# Editing a minibinder against a Flavobacterium helix-hairpin-helix protein

The target is a helix-hairpin-helix domain-containing protein from Flavobacterium.

Target sequence: MPEVITQLNSHFKVLGTTTINKIDINNIATKELAKFPYFKYALAKEIVTYRSMNNGIKNIEDLTKIKGFPIDKIKVIALYLKF

Starting binder sequence: SKELLELKNFFQNQIVSIYNKFKETGDKKQAEKDIDNLVDSLKKNFGLSKKFLKKMKKKFLKILKIDDEEKAKYEIMKAQPSLLEEYVEVLNNQ

Backbone model:
């Protein structure tokens, strides 16, 4: 049995609930943040700029101050964020 | 909200389990049945409408066709918020 095939099968079995982690908003790079469906690249840049200008983002309310933040989606967005 | 987190975790556990089972077995008919059961559970347990779930089923089936695990994980992460937004509307109408 090829060792490579065994290793590939093991990787498929690591797709668990822990592989879809919360976004650490204060440490994530702009490119990675822009992969989140709610934060297109322009908004991701605004978030990172705000983070830099304000010594981090402390809570979800800070995000509501950012131009273009989708306030109507806040209950869902908050489930994906770690501050 | 506890209700949104319940749906988030339920879907995540179910779709990942179905994906892994399909990739391990290659059983296309069973995978389609598993997706139908997931859709029925979403309707019964979370009150998501049949019309909305018809659209989501197409996305779930597309996820199963993805061989790259990281790409599949990304597509799951894109689909999950749509379910949560629909459930917000269900909860608001209660």
């Amino acid at each position: 049995m090829p060792e490579v095939i065994t290793q590939l099968n093991s990787h498929f079995k690591v797709l668990g609930t822990t592989t879809i982690n919360k976004i650490d908003i204060n440490n994530i790079a702009t490119k990675e943040l822009a992969k989140f469906p709610y934060f297109k690249y322009a908004l991701a840049k605004e978030i990172v700029t705000y983070r830099s200008m304000n010594n981090g983002i402390k809570n979800i309310e800070d995000l509501t101050k950012i131009k273009g933040f989708p306030i109507d989606k806040i209950k869902v967005i908050a489930l994906y964020l770690k501050f | 909200s506890k209700e949104l987190l319940e749906l988030k975790n339920f879907f995540q556990n179910q779709i990942v389990s179905i994906y892994n089972k399909f990739k391990e077995t290659g059983d296309k008919k069973q995978a389609e049945k598993d997706i139908d059961n997931l859709v029925d559970s979403l309707k019964k347990n979370f009150g998501l409408s049949k019309k909305f779930l018809k659209k989501m089923k197409k996305k779930f089936l597309k996820i199963l066709k993805i061989d790259d695990e990281e790409k599949a994980k990304y597509e799951i992460m894109k689909a999950q918020p749509s379910l949560l937004e629909e459930y917000v509307e269900v909860l608001n109408n209660q």

All structures and binding outcomes here are computed predictions, unsupported by any measurement of affinity.

## Step 1: Lysine in place of Glu85

Lysine in place of Glu85, on the binder's helix 4, makes the design far less likely to bind, by the model. The glutamate hydrogen-bonds to target Tyr38 and forms a salt bridge with target Lys73. The variant has no reliable placement, plausibly because charge attraction becomes repulsion. The starting design remains the parent sequence.

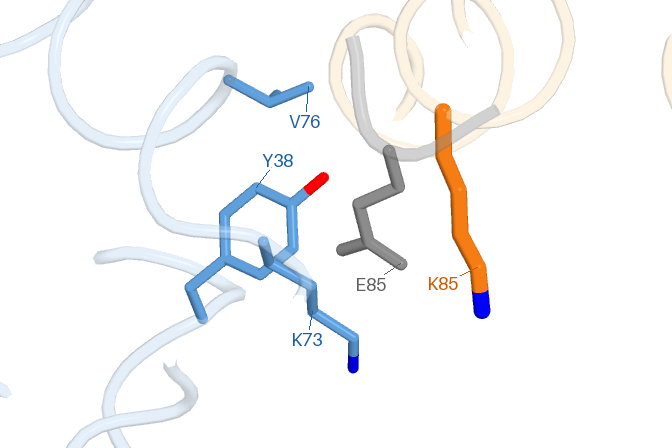
Lysine in place of Glu85, with the old side chain gray, the new one orange, and target Tyr38, Lys73 and Val76 blue. Here and below, any dashes link polar atoms that lie close in one sampled model; a bond that most other predictions lack is treated as absent in the text.

## Step 2: Glutamine in place of Glu24

With glutamine in place of Glu24, on helix 1, predicted binding is essentially unchanged. The glutamate only grazes target Lys13 and the glutamine makes no lasting contact, so this charge seems to matter little. The edit is not kept.

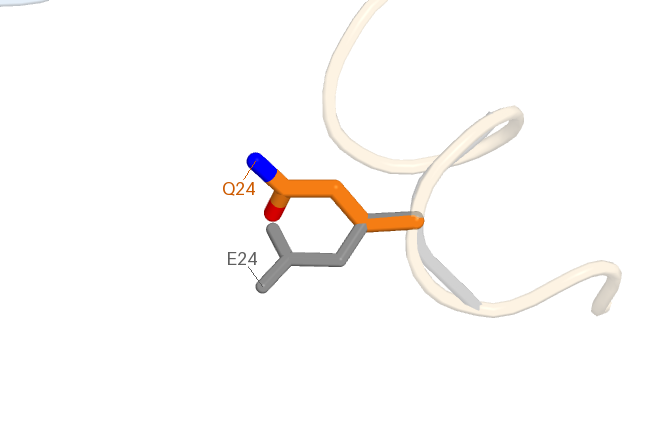
Glutamine in place of Glu24, with the old binder overlaid on the new pose.

## Step 3: Valine in place of Leu4, histidine in place of Gln80

The model finds binding far less likely with valine in place of Leu4 and histidine in place of Gln80. Binder Leu4 rests against target Lys75 and Leu79, while binder Gln80 hydrogen-bonds to target Tyr80. The variant cannot be placed with confidence, and either edit could be responsible. Both are dropped.

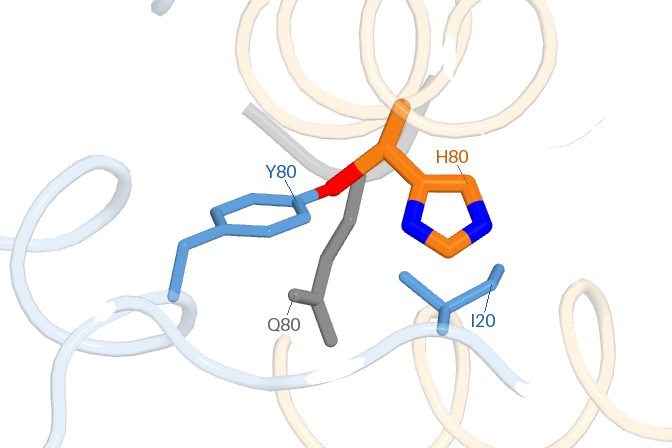
Histidine in place of Gln80, with target Ile20 and Tyr80.

## Step 4: Phenylalanine in place of Asn13, leucine in place of Asn20

Phenylalanine in place of Asn13 and leucine in place of Asn20 lower the predicted likelihood of binding. Both helix 1 asparagines touch the target only lightly. In the variant the binder shifts, the leucine meeting target His11 and the phenylalanine brushing target Leu8. The added hydrophobic surface may favor a poorer arrangement, and the parent sequence stands.

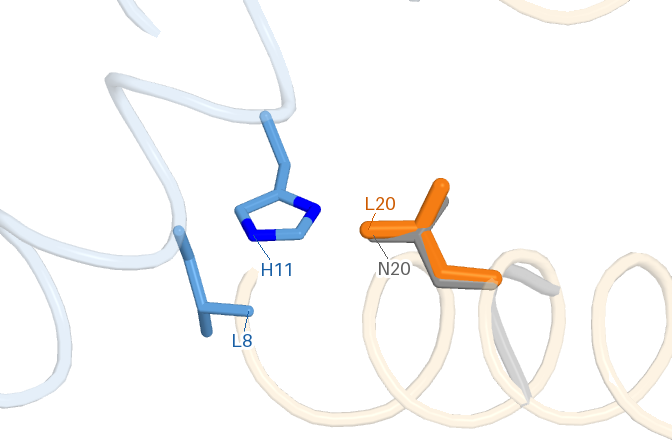
Leucine in place of Asn20 near target Leu8 and His11, with the old binder overlaid.

## Step 5: Methionine in place of Lys8, glycine in place of Glu85

A design with methionine in place of Lys8 and glycine in place of Glu85 is far less likely to bind, by the model. Binder Lys8 lies against target Leu79 and Tyr80, and glycine has no side chain to replace the glutamate's polar bonds. No dependable complex emerges, the two effects cannot be separated, and neither edit is kept.

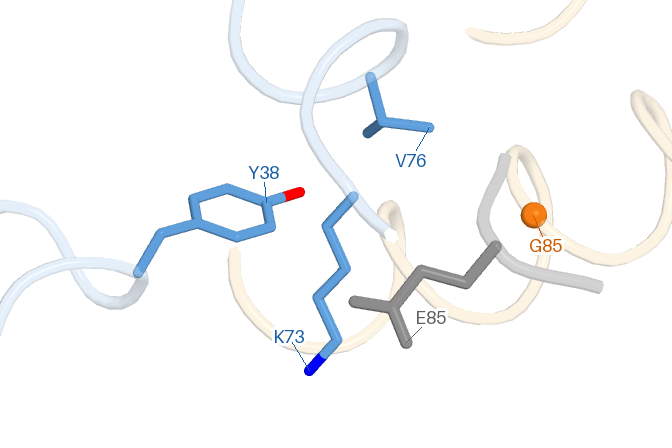
Glycine in place of Glu85, with target Tyr38, Lys73 and Val76.

## Step 6: Leucine in place of Glu69, aspartate in place of Asn92

Leucine in place of Glu69 and aspartate in place of Asn92, both on helix 4, make the design more likely to bind, by the model. The glutamate contacts only target Leu15, whereas the leucine spans target Lys13, Val14 and Leu15, a largely nonpolar patch that probably suits it better. Binder Lys73 loses its contact with target Leu15.

Binder Asn92 has no steady partner, while the aspartate just reaches the oppositely charged target Lys75. Either edit may contribute, and both enter the parent sequence.

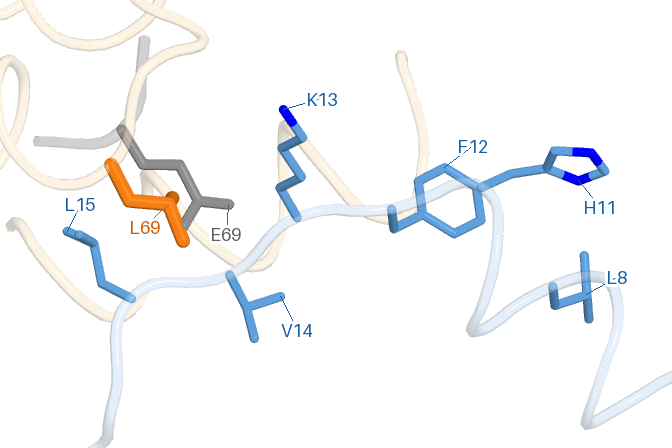
Leucine in place of Glu69, with target residues including Lys13, Val14 and Leu15.

## Step 7: Valine in place of Leu84, arginine in place of Glu85

Predicted binding becomes far less likely with valine in place of Leu84 and arginine in place of Glu85. The leucine nestles against target Val76 and Tyr80. Valine has less reach, and arginine would bring positive charge toward target Lys73, but the variant's placement is too uncertain to confirm either explanation. Both edits are discarded.

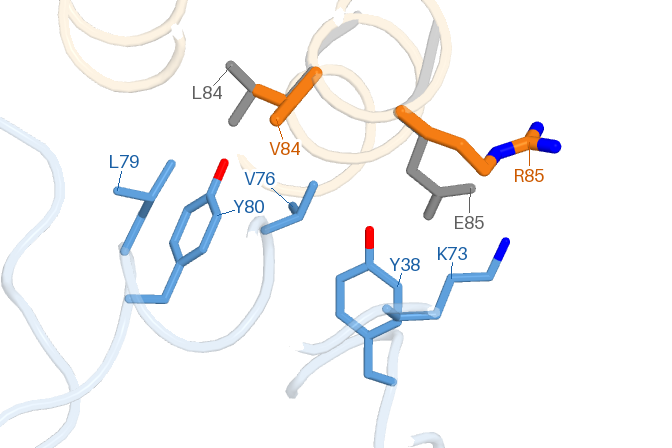
Valine in place of Leu84 and arginine in place of Glu85, overlaid on the earlier pose with target Tyr38, Lys73, Val76, Leu79 and Tyr80.

## Step 8: Alanine in place of Pro81

With alanine in place of Pro81, the model rates the design more likely to bind. The proline touches target Tyr38 and Tyr80, the alanine only Tyr38. Nearby, binder Tyr74 and Lys78 settle against target Pro37, and binder Leu84 reaches target Leu79. Binder Leu4 leaves target Lys75, and binder Tyr74 loses its hydrogen bond to the backbone of target Lys35.

Proline disrupts a helix's backbone hydrogen bonding, so the small, helix-favoring alanine may let helix 4 seat better. The edit joins the parent sequence.

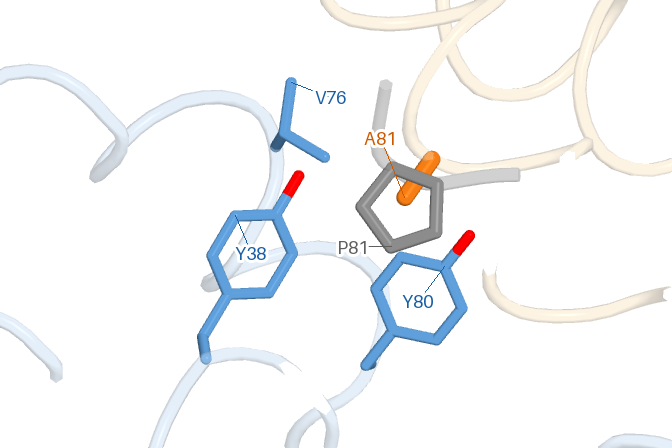
Alanine in place of Pro81, with target Tyr38, Val76 and Tyr80.

## Step 9: Valine in place of Ala81 and of Leu84

Valine in place of both Ala81 and Leu84 leaves the design less likely to bind, by the model. Binder Val81 adds a contact with target Tyr80, but binder Val84 loses target Leu79 and Tyr80, keeping only Val76. Shorter reach at 84, extra bulk at 81 or valine's weaker helix preference could each contribute. The parent sequence stands.

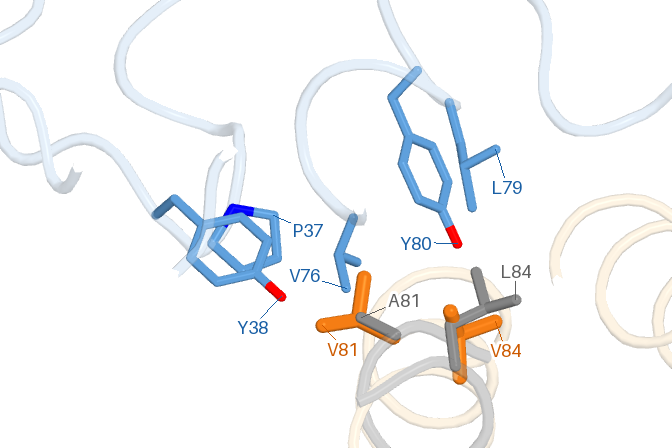
Valine in place of Ala81 and Leu84, with target Pro37, Tyr38, Val76, Leu79 and Tyr80.

## Step 10: Phenylalanine in place of Leu69, valine in place of Tyr74

The computed likelihood of binding falls with phenylalanine in place of Leu69 and valine in place of Tyr74. The leucine covers target Lys13 through Leu15, and the tyrosine leans on target Pro37. The binder moves, and neither replacement holds a contact, suggesting that shape matters as well as hydrophobicity. Neither is retained.

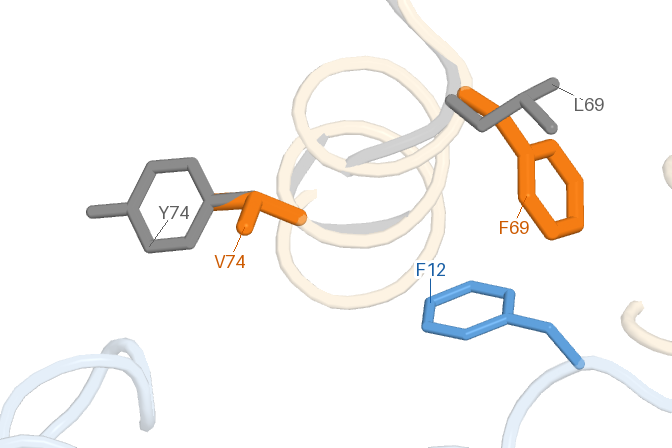
Phenylalanine in place of Leu69 and valine in place of Tyr74, with target Phe12 and the old binder overlaid.

## Step 11: Lysine in place of Ala81

By the model, lysine in place of Ala81 makes binding far less likely. The lysine keeps alanine's contact with target Tyr38 and adds target Pro37, but the parent sequence's salt bridge between binder Asp92 and target Lys75 breaks. A long, charged side chain probably fits poorly against these rings. Alanine stays.

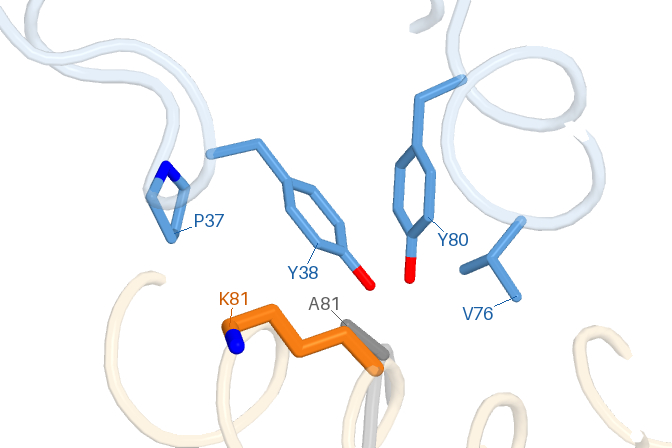
Lysine in place of Ala81, with target Pro37, Tyr38, Val76 and Tyr80.

## Step 12: Methionine in place of Asn20, tryptophan in place of Lys23

Methionine in place of Asn20 and tryptophan in place of Lys23 give a design predicted to be less likely to bind. In the parent sequence, Asn20 now hydrogen-bonds to the backbone of target Leu15, while binder Lys23 has no steady partner. The variant repositions, with methionine on target Asn9 and Phe12 and tryptophan on target Leu8. These contacts apparently fail to repay the losses, and both edits are dropped.

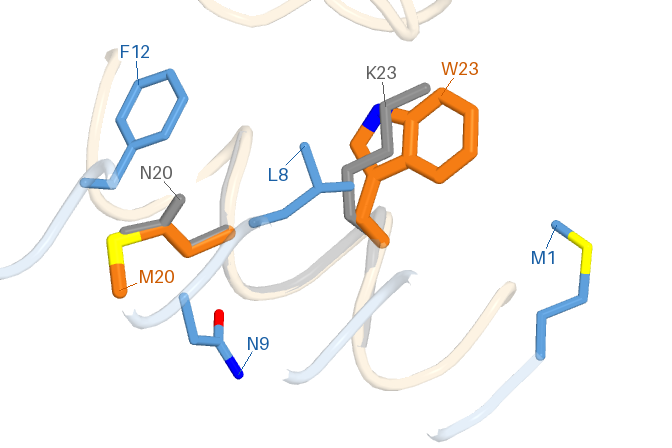
Methionine in place of Asn20 and tryptophan in place of Lys23 near target Leu8, Asn9 and Phe12, with the old binder overlaid.

## Step 13: Valine in place of Glu85, histidine in place of Val88

With valine in place of Glu85 and histidine in place of Val88, binding is far less likely in the model. The new valine still touches target Tyr38 and Lys73 but forms neither hydrogen bond nor salt bridge, a probable cost. The histidine may also hurt, trading packing against target Lys75 for glancing contact with target Asp72 and Val76. Neither edit is kept.

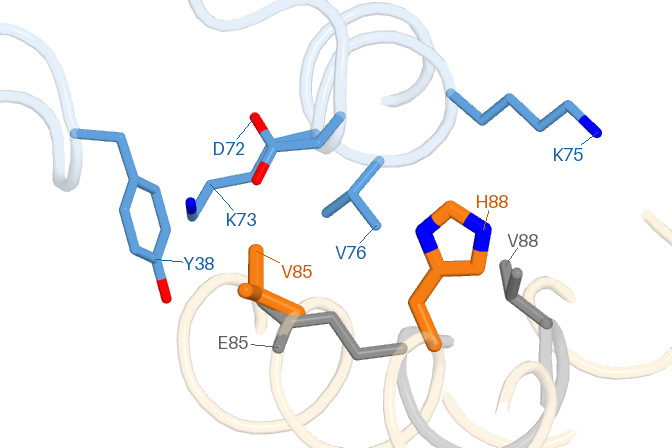
Valine in place of Glu85 and histidine in place of Val88, with target Tyr38, Asp72, Lys73, Lys75 and Val76.

## Step 14: Arginine in place of Tyr19 and of Glu24

Arginine in place of both Tyr19 and Glu24 leaves the design about as likely to bind, by the model. The tyrosine rests on target Leu15 and the glutamate skims target Val14, whereas neither arginine engages the target steadily. These helix 1 contacts appear dispensable. The parent sequence is unchanged.

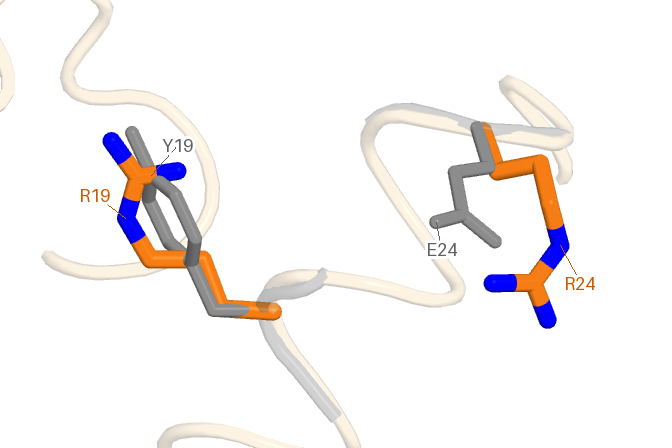
Arginine in place of Tyr19 and Glu24, with the old binder overlaid on the new pose.

## Step 15: Valine in place of Asn20

The model judges binding less likely with valine in place of Asn20. Valine cannot make the asparagine's hydrogen bond to target Leu15 and meets target Asn9 instead. As the binder shifts, its Val16 and Tyr19 also leave that leucine. All three hydrophobic replacements at position 20 accompany a shift, and this lone edit suggests that a polar side chain helps set the binder's position. Asparagine stays.

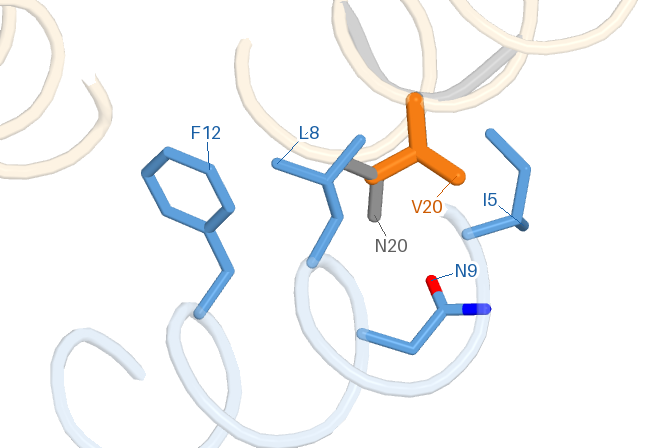
Valine in place of Asn20 near target Ile5, Leu8, Asn9 and Phe12, with the old binder overlaid.

## Step 16: Lysine in place of Leu5, leucine in place of Gln80

Lysine in place of Leu5 and leucine in place of Gln80 make predicted binding far less likely. Both positions keep their partners, target Leu79 and Tyr80 respectively. However, a charge now adjoins a nonpolar residue, and the glutamine's hydrogen bond disappears, as does the salt bridge from binder Asp92. New hydrogen bonds from the binder's backbone to target Tyr80 apparently do not compensate. Both edits are discarded.

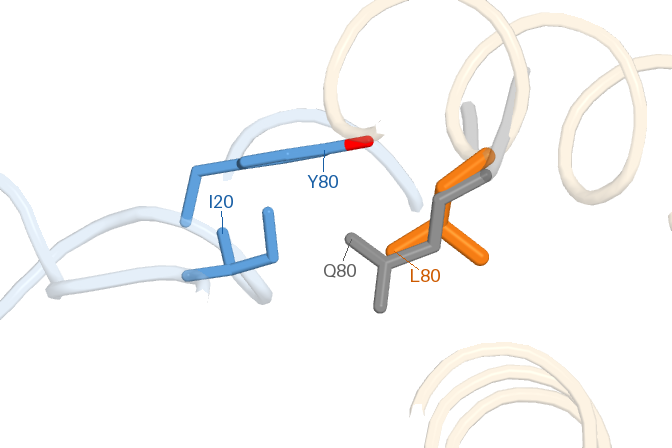
Leucine in place of Gln80, with target Ile20 and Tyr80.

## Step 17: Tyrosine in place of Val16, tryptophan in place of Glu85

A design with tyrosine in place of Val16 and tryptophan in place of Glu85 is far less likely to bind, by the model. The valine sits against target Leu15, whereas the tyrosine only brushes target Asn21. The tryptophan lies against target Asp72 and Lys73 without the glutamate's polar bonds. Either loss could matter, and the parent sequence stands.

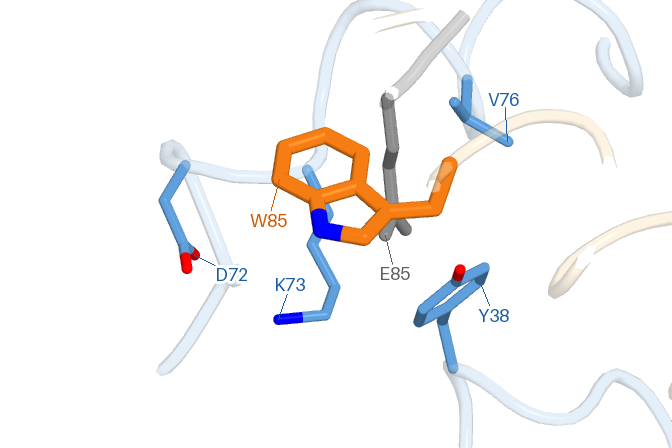
Tryptophan in place of Glu85, with target Tyr38, Asp72, Lys73 and Val76.

## The design with Leu69, Ala81 and Asp92

The best design carries leucine in place of Glu69, alanine in place of Pro81 and aspartate in place of Asn92. By the model, it is far more likely to bind than the starting design, and its interface is confidently predicted.

Final binder sequence: SKELLELKNFFQNQIVSIYNKFKETGDKKQAEKDIDNLVDSLKKNFGLSKKFLKKMKKKFLKILKIDDLEKAKYEIMKAQASLLEEYVEVLDNQ

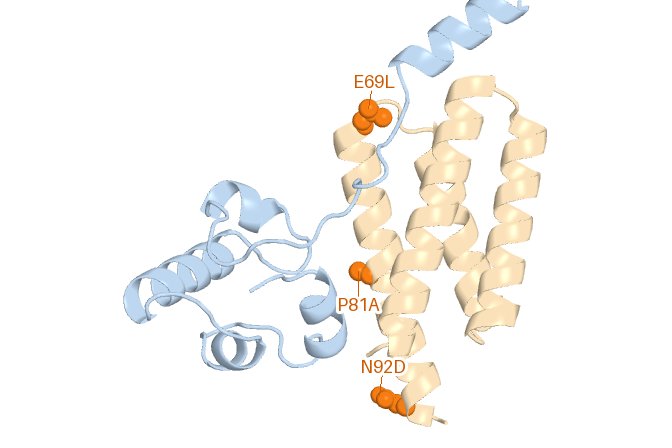
The final complex, with the target pale blue, the binder pale orange, and binder side chains Leu69, Ala81 and Asp92 as orange spheres.

## What this target wants from a binder

The predictions favor an interface carried mainly by binder helix 4, with glutamate at 85 to pair with target Tyr38 and Lys73, and a small, helix-favoring alanine at 81. Paired edits give less direct support to leucine at 69 on target Lys13 through Leu15, glutamine at 80 bonded to target Tyr80, leucine at 84 across target Val76, Leu79 and Tyr80, and aspartate at 92 opposite target Lys75. Binder Tyr74, Met77 and Lys78 surround target Pro37, though none is tested alone.

On helix 1, the predictions favor asparagine at 20, bonded to the backbone of target Leu15. Binder Leu4, Leu5 and Lys8 cover target Leu79, while positions 19 and 24 tolerate the changes tried.

The predictions argue against removing or reversing the charge at binder position 85, placing proline or lysine at 81, and putting a hydrophobic side chain at 20.